The target is an SGNH hydrolase-type esterase domain-containing protein.

Target sequence: MRMKSILKKLLFTGCCLSAIVSHAQPATTDSSSDELKGKRIGVIGDSYVRNHKEPVENTWHYAFARKHGMEYFNYGRNGSSIAYSSPRWGEAMYLRYKEMPDSLDYVIVIGGHNDSFKLDSIGGIGNFKDRLGILCEGLVEKYPTAKIFFFTRWNCRDFKGSNSEKIVDAMIEVCGNYSIPIFDCARKGSIYADNDTFRKIYFQGNKDTAHLNKKGHERFLKVAESFILQY

Starting nanobody, numbered sequentially along the chain: EVQLVESGGGLVQAGGSLRLSCAASGFISRPLVEGWYRQAPGKQRVVVASIDNNGRIYYPDSVKGRFTISRDNAKNTVYLQMNSLKPEDTAVYYCAKYAKSDGRIRSHWGQGTQVTVSS

Computed backbone of the complex, before any changes:
């Protein structure tokens, strides 16, 4: 685990990167008639949103916004957690969502991956659920007319019985208490993160089990779009 | 139902100090997290200090080393000691507490206290 090295690179290279890159990008014209055109979408999350070492413009959520002519706001931060705040990784999402614009039509939350490694430090799954409840309640209160969506982490080796499974299941449970749609990427994402051949094609590196490359984002875009547009 | 009340704001010269206090008007069950937030004109409300129910404290880089959150359990009061104040610290400061009440998560916010740092 090279947390200090990763943080040092992120601070040097991207200290204001997400803040600079997360300013609104203008809506683009689409030839199709689309009720999403001109709508404002905010995406908060971890390195799935910041996109690790590759540009935010390669992500499925950026591509979704561009396809539909939406205004896109990125609040991704490498290493971020739903429930765990630290000086190294910053304020957890359950408190950090307040930094997003006052007016959004769509809110996407992508998280839980980093929480699975910090469950003891969070104080266990019950405490994770309580903090996730703060996030869900806060999003509904701040954005009462927005459509809010959660996405979990990808599948992983030894998922059954793991902290990753506990986190994914807790996310599904708590979002359900607020009637907030959540997509179970671990079980239904069609992203085979534990397979070496798959990662060589669709991830940012052979040993990278978290971060899609551009082709991986393109693959997941169809899944995510189908999910979002049901609402 | 329960109100939080901030006090201790005011006008101060750059380099000066202020101590903010946050008291509750009634019972709030043991908080899951307590914190101080600020909102400058035309900007979003952002955290400047938080303490969770594991005792973990967070400060953003902009105030780290200058601001200190503390709690007096006997008085059920949360404090923010602000040292080496800069004009950029000018904002309305709010305290907030998140707690379970009747099985639900509730947020409790104060009305805010103005802090103005003159150059």

Every structure and binding effect here is computed, not measured.

In terms of binding, is the p.Lys100His variant an improvement or a regression over the starting nanobody?

Prediction: A regression. Lys100 in the binder's CDR3 forms a salt bridge with target Asp130, and with histidine the binder cannot be placed reliably. A shorter, mostly uncharged side chain is probably a poor partner for the aspartate.

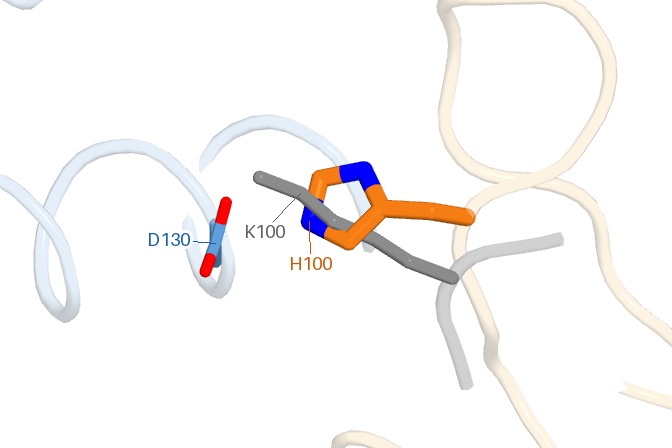
The p.Lys100His site beside target Asp130, with the old side chain gray, the new one orange and the target blue. In every panel, a dashed line is a polar contact in that particular model; the text follows the consensus of the predictions, so the two can differ.

Would you expect p.Ile105Thr to help this binder engage the target?

Prediction: No, it should hinder engagement. Ile105 in CDR3 rests against target Gly133 and Ile134, both in a helix. The variant's placement is uncertain, but smaller, polar threonine plausibly covers this nonpolar patch less well.

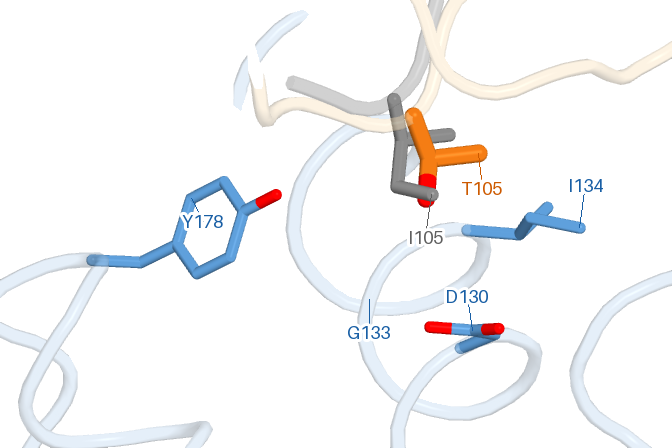
The p.Ile105Thr site with target Asp130, Gly133, Ile134 and Tyr178.

Is p.Val33Ile + p.Ile105Leu harmful or helpful to the complex?

Prediction: Very harmful. Beforehand, Val33 in CDR1 touches target Leu95, and binder Ile105 meets target Gly133 and Ile134. Afterward, no dependable arrangement emerges. Both substitutions stay hydrophobic, suggesting that shape matters, though neither can be blamed alone.

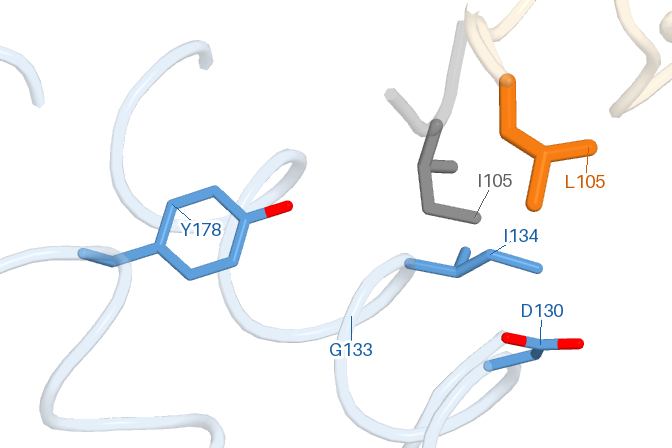
The p.Ile105Leu site, superimposed on the earlier design's pose, with target Asp130, Gly133, Ile134 and Tyr178.

Does p.Asn54Gly help or hurt?

Prediction: It hurts. Asn54 in CDR2 hydrogen-bonds to target Asn127 and Arg131, whereas the variant has no well-defined binding mode. Glycine removes the side chain and may also loosen the loop.

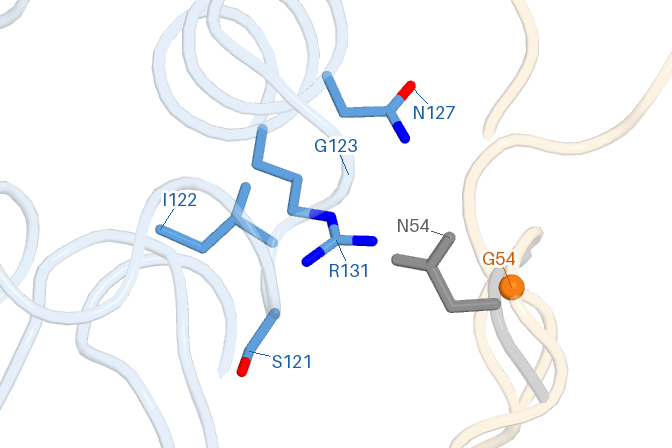
The p.Asn54Gly site with target Ser121, Ile122, Gly123, Asn127 and Arg131.

Is p.Val33Phe + p.Tyr98Phe an improvement or a regression over the running best?

Prediction: A large regression. Binder Val33 contacts target Leu95, while Tyr98 in CDR3 hydrogen-bonds to target Lys98 and leans on target Ile134. One substitution adds bulk and the other removes a hydroxyl. The resulting model is unreliable, and this variant cannot separate their effects.

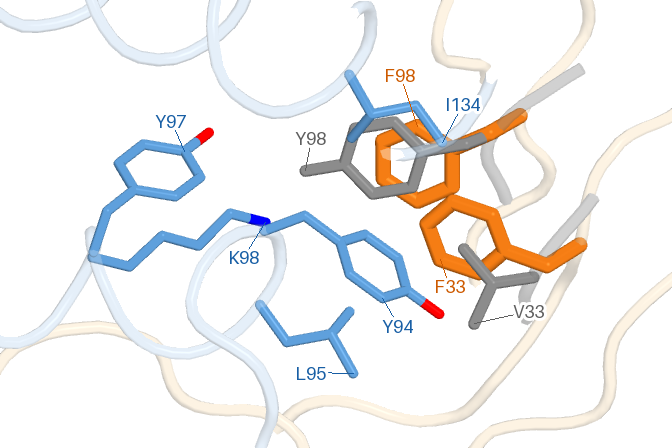
The p.Val33Phe + p.Tyr98Phe sites with target Tyr94, Leu95, Tyr97, Lys98 and Ile134.

Would you expect p.Asp52Gly to help the binder engage?

Prediction: No, it should get in the way. Asp52 in CDR2 lies against target Arg131 and forms a salt bridge with it. Glycine can supply neither the charge nor the side-chain surface, which may explain why the variant finds no convincing position.

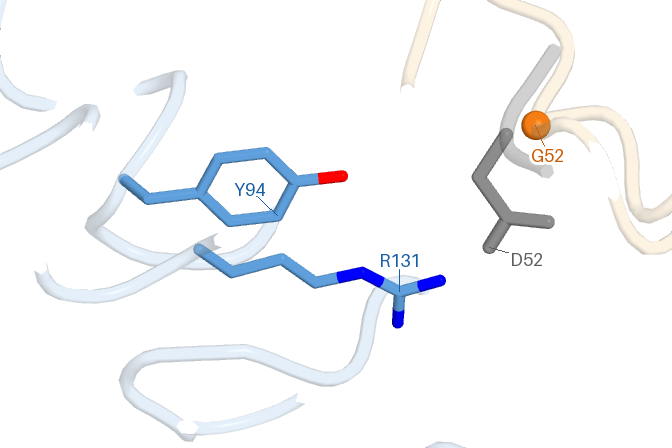
The p.Asp52Gly site, superimposed on the earlier design's pose, with target Tyr94 and Arg131.

Is p.Asn54Val harmful or helpful to the complex?

Prediction: Helpful. Binder Asn54 gives up its hydrogen bonds to target Asn127 and Arg131, and valine only grazes those residues and target Ser121, Ile122 and Gly123. These contacts do not explain the gain. Since glycine fares worse here, branched valine may help by restraining the loop. This variant replaces the starting nanobody as the running best.

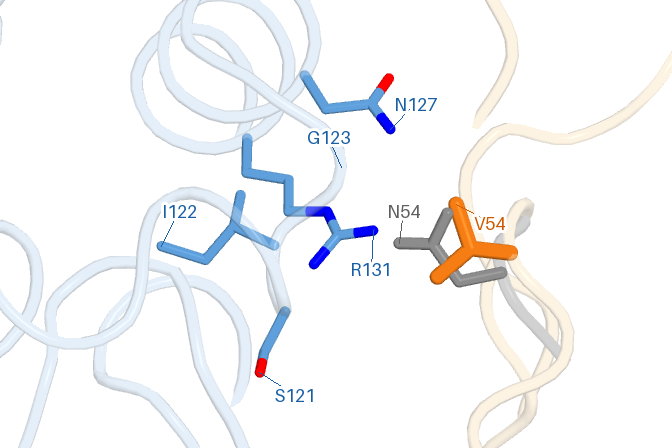
The p.Asn54Val site with target Ser121, Ile122, Gly123, Asn127 and Arg131.

Does p.Tyr58Phe help or hurt?

Prediction: It helps greatly. Either ring at this CDR2 position sits against the target loop residues Ser85, Ser86, Gly90 and Glu91. Tyrosine's hydrogen bond to the Glu91 backbone disappears, while binder Gln44 gains contact with target Met100 and Pro101. Perhaps stripping water from the hydroxyl costs more than its bond repays. The substitution joins p.Asn54Val in the running best.

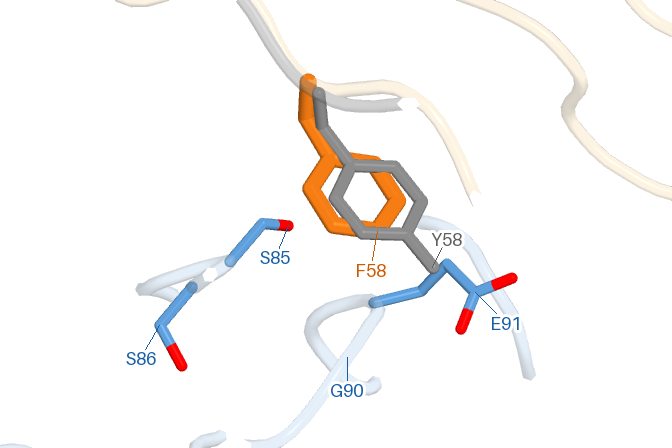
The p.Tyr58Phe site with target Ser85, Ser86, Gly90 and Glu91.

In terms of binding, is p.Tyr98Thr an improvement or a regression?

Prediction: A large regression. Threonine at binder position 98 still touches target Ile134, as tyrosine does, but probably fills the space less well than a ring. Elsewhere, binder Val33 gains contact with target Leu95, and binder Gln44 loses a hydrogen bond to target Lys142.

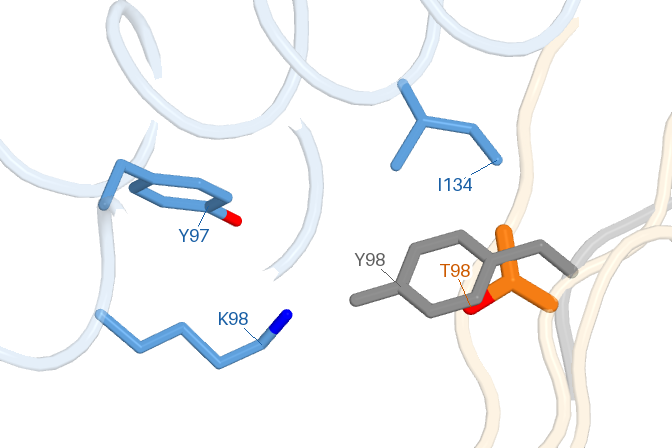
The p.Tyr98Thr site with target Tyr97, Lys98 and Ile134.

Would you expect p.Lys100Gln to help this binder engage the target?

Prediction: No, it should hinder engagement severely. The salt bridge to target Asp130 dwindles to a glancing contact, and binder Gln44 leaves target Met100 and Pro101. With histidine also unfavorable, this position appears to need a positive charge.

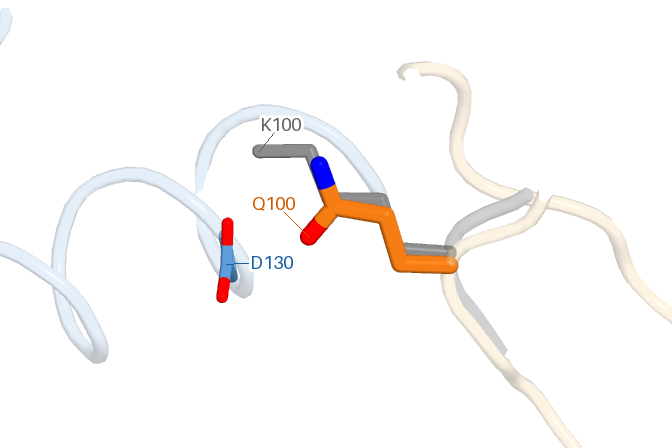
The p.Lys100Gln site with target Asp130, the old binder superimposed on the new pose.

Is p.Val33Phe harmful or helpful to the complex?

Prediction: Very harmful. In the running best, binder Val33 rests on target Tyr94, whereas phenylalanine meets target Leu95 instead. The ring may be too bulky beside this helix, a reading consistent with both earlier paired variants that enlarge this residue.

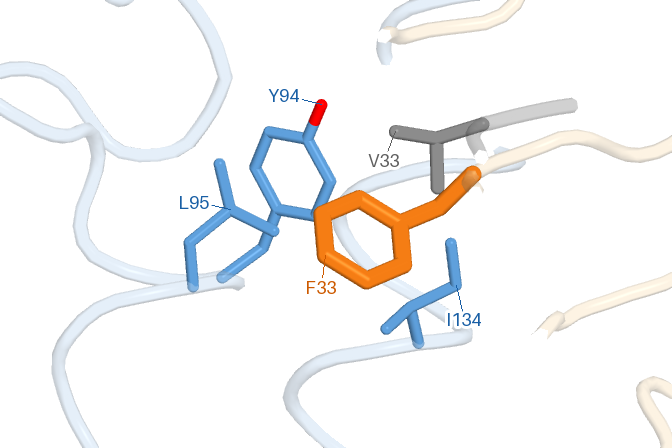
The p.Val33Phe site with target Tyr94, Leu95 and Ile134.

Does p.Arg56Ile help or hurt?

Prediction: It hurts badly. Arg56 in CDR2 lies along target Tyr84 and hydrogen-bonds to it and to the backbone of target Ser85. Isoleucine keeps only the packing, so the missing bonds are a likely cause. Binder Gln44 also loses its bond to target Lys142. New contacts from binder Val33 to target Leu95 and binder Tyr98 to target Lys98 do not compensate.

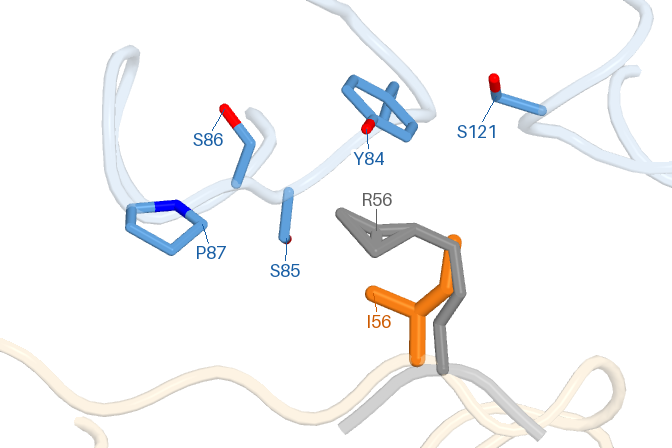
The p.Arg56Ile site with target Tyr84, Ser85, Ser86, Pro87 and Ser121.

Is p.Tyr98Phe an improvement or a regression over the running best?

Prediction: Neither; it performs on par and is not carried forward. Both rings contact target Ile134. Set beside the threonine result, this suggests that the ring matters and the hydroxyl is dispensable. It also points to p.Val33Phe as the likelier culprit in their earlier pairing.

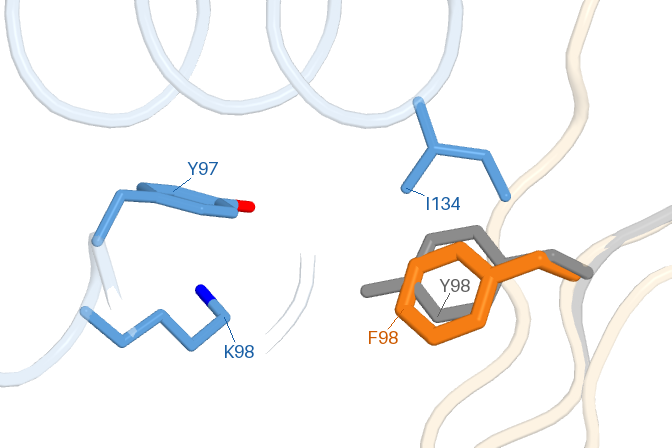
The p.Tyr98Phe site with target Tyr97, Lys98 and Ile134.

Would you expect p.Pro31Ile + p.Ser50Phe to help the binder engage?

Prediction: Yes, it should help. Position 31 in CDR1 makes no lasting target contact with either side chain. In CDR2, Ser50 merely brushes target Leu95, while phenylalanine settles against it. Framework Tyr37 and Val47 also close in on that leucine, with Tyr37 hydrogen-bonding to its backbone. Better burial of the leucine is a plausible explanation, but neither substitution is tested alone. Both enter the running best.

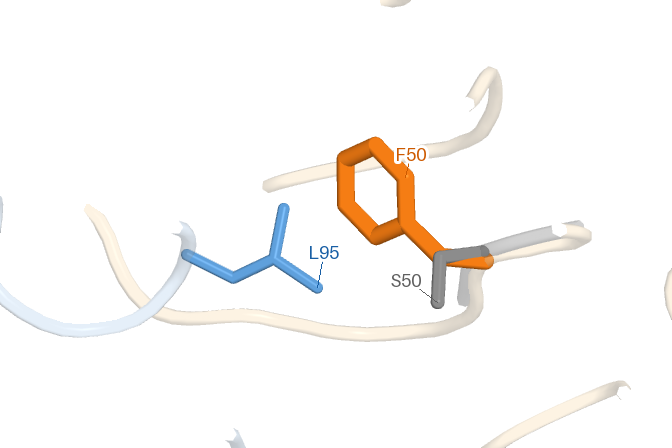
The p.Ser50Phe site with target Leu95.

Is p.Asn53Leu harmful or helpful to the complex?

Prediction: Very harmful. Asn53 in CDR2 hydrogen-bonds to target Asn127 and Arg131; leucine holds no consistent contact, and the binder shifts. Binder Asp52 loses its packing against target Arg131, and binder Arg56 leaves target Tyr84 and lies near the like-charged Arg131. Binder Arg104 gains a salt bridge to target Glu137 and contact with target Tyr178, without rescuing the variant. The asparagine's bonds seem to anchor the loop.

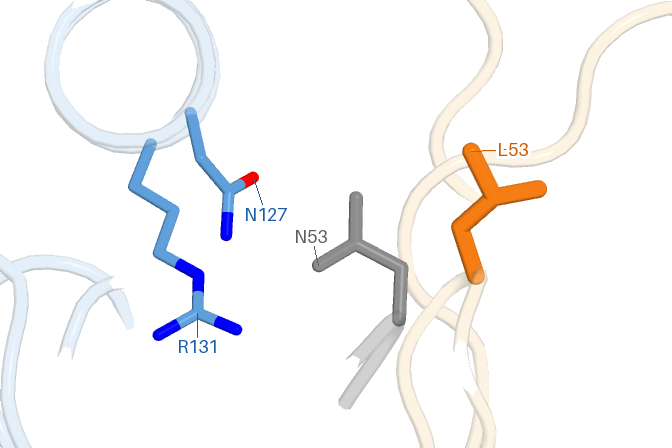
The p.Asn53Leu site with target Asn127 and Arg131.

Does p.Phe58Glu help or hurt?

Prediction: It hurts. Glutamate keeps contact with target Ser85 and Ser86 but trades target Gly90 and Glu91 for Pro87. Binder Phe50 and Pro60 pick up target Ser85 and Glu91, respectively, while binder Tyr37 and Val47 lose their packing against target Leu95. An acid probably suits this loop less than a nonpolar ring does, especially near the negative Glu91.

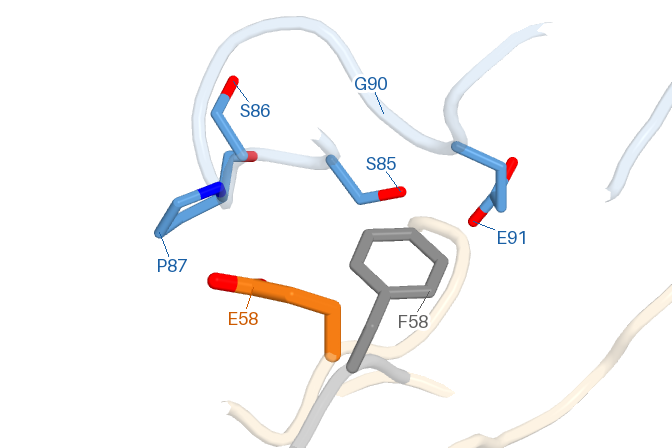
The p.Phe58Glu site with target Ser85, Ser86, Pro87, Gly90 and Glu91.

The best design overall carries p.Pro31Ile + p.Ser50Phe + p.Asn54Val + p.Tyr58Phe. It is predicted to be far better than the starting nanobody, and its interface is modelled with confidence.

Final sequence: EVQLVESGGGLVQAGGSLRLSCAASGFISRILVEGWYRQAPGKQRVVVAFIDNVGRIFYPDSVKGRFTISRDNAKNTVYLQMNSLKPEDTAVYYCAKYAKSDGRIRSHWGQGTQVTVSS

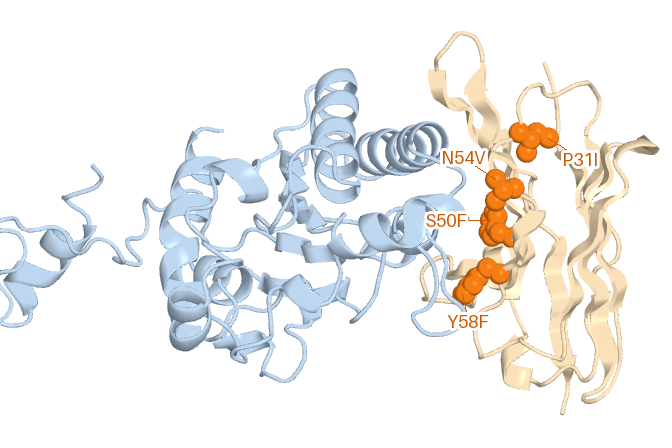
The whole final complex, with the target pale blue, the binder pale orange and the side chains that differ from the start as orange spheres.

The predictions favor a binder that combines specific polar anchors with closely fitted nonpolar surfaces. The anchors are a positive Lys100 for target Asp130, a negative Asp52 for target Arg131, the Asn53 amide for target Asn127 and Arg131, and a hydrogen-bonding Arg56 for target Tyr84.

For packing, they favor a compact valine at binder position 33, an aromatic ring at 98 and isoleucine at 105, the last two against target Ile134. Phenylalanine is preferred at binder position 58, over the target loop, and valine at 54 despite its scant contact. Binder Phe50 covers target Leu95, though it is supported only in combination with binder Ile31. The binder's Leu32, Tyr37, Gln44, Val47 and Trp109 complete the modelled interface, but their preferences are untested.

The predictions argue against neutralizing the salt bridges, making the polar anchors hydrophobic, or putting glycine at binder position 52 or 54. They also disfavor extra bulk at 33, threonine at 98 or 105, and an acid at 58.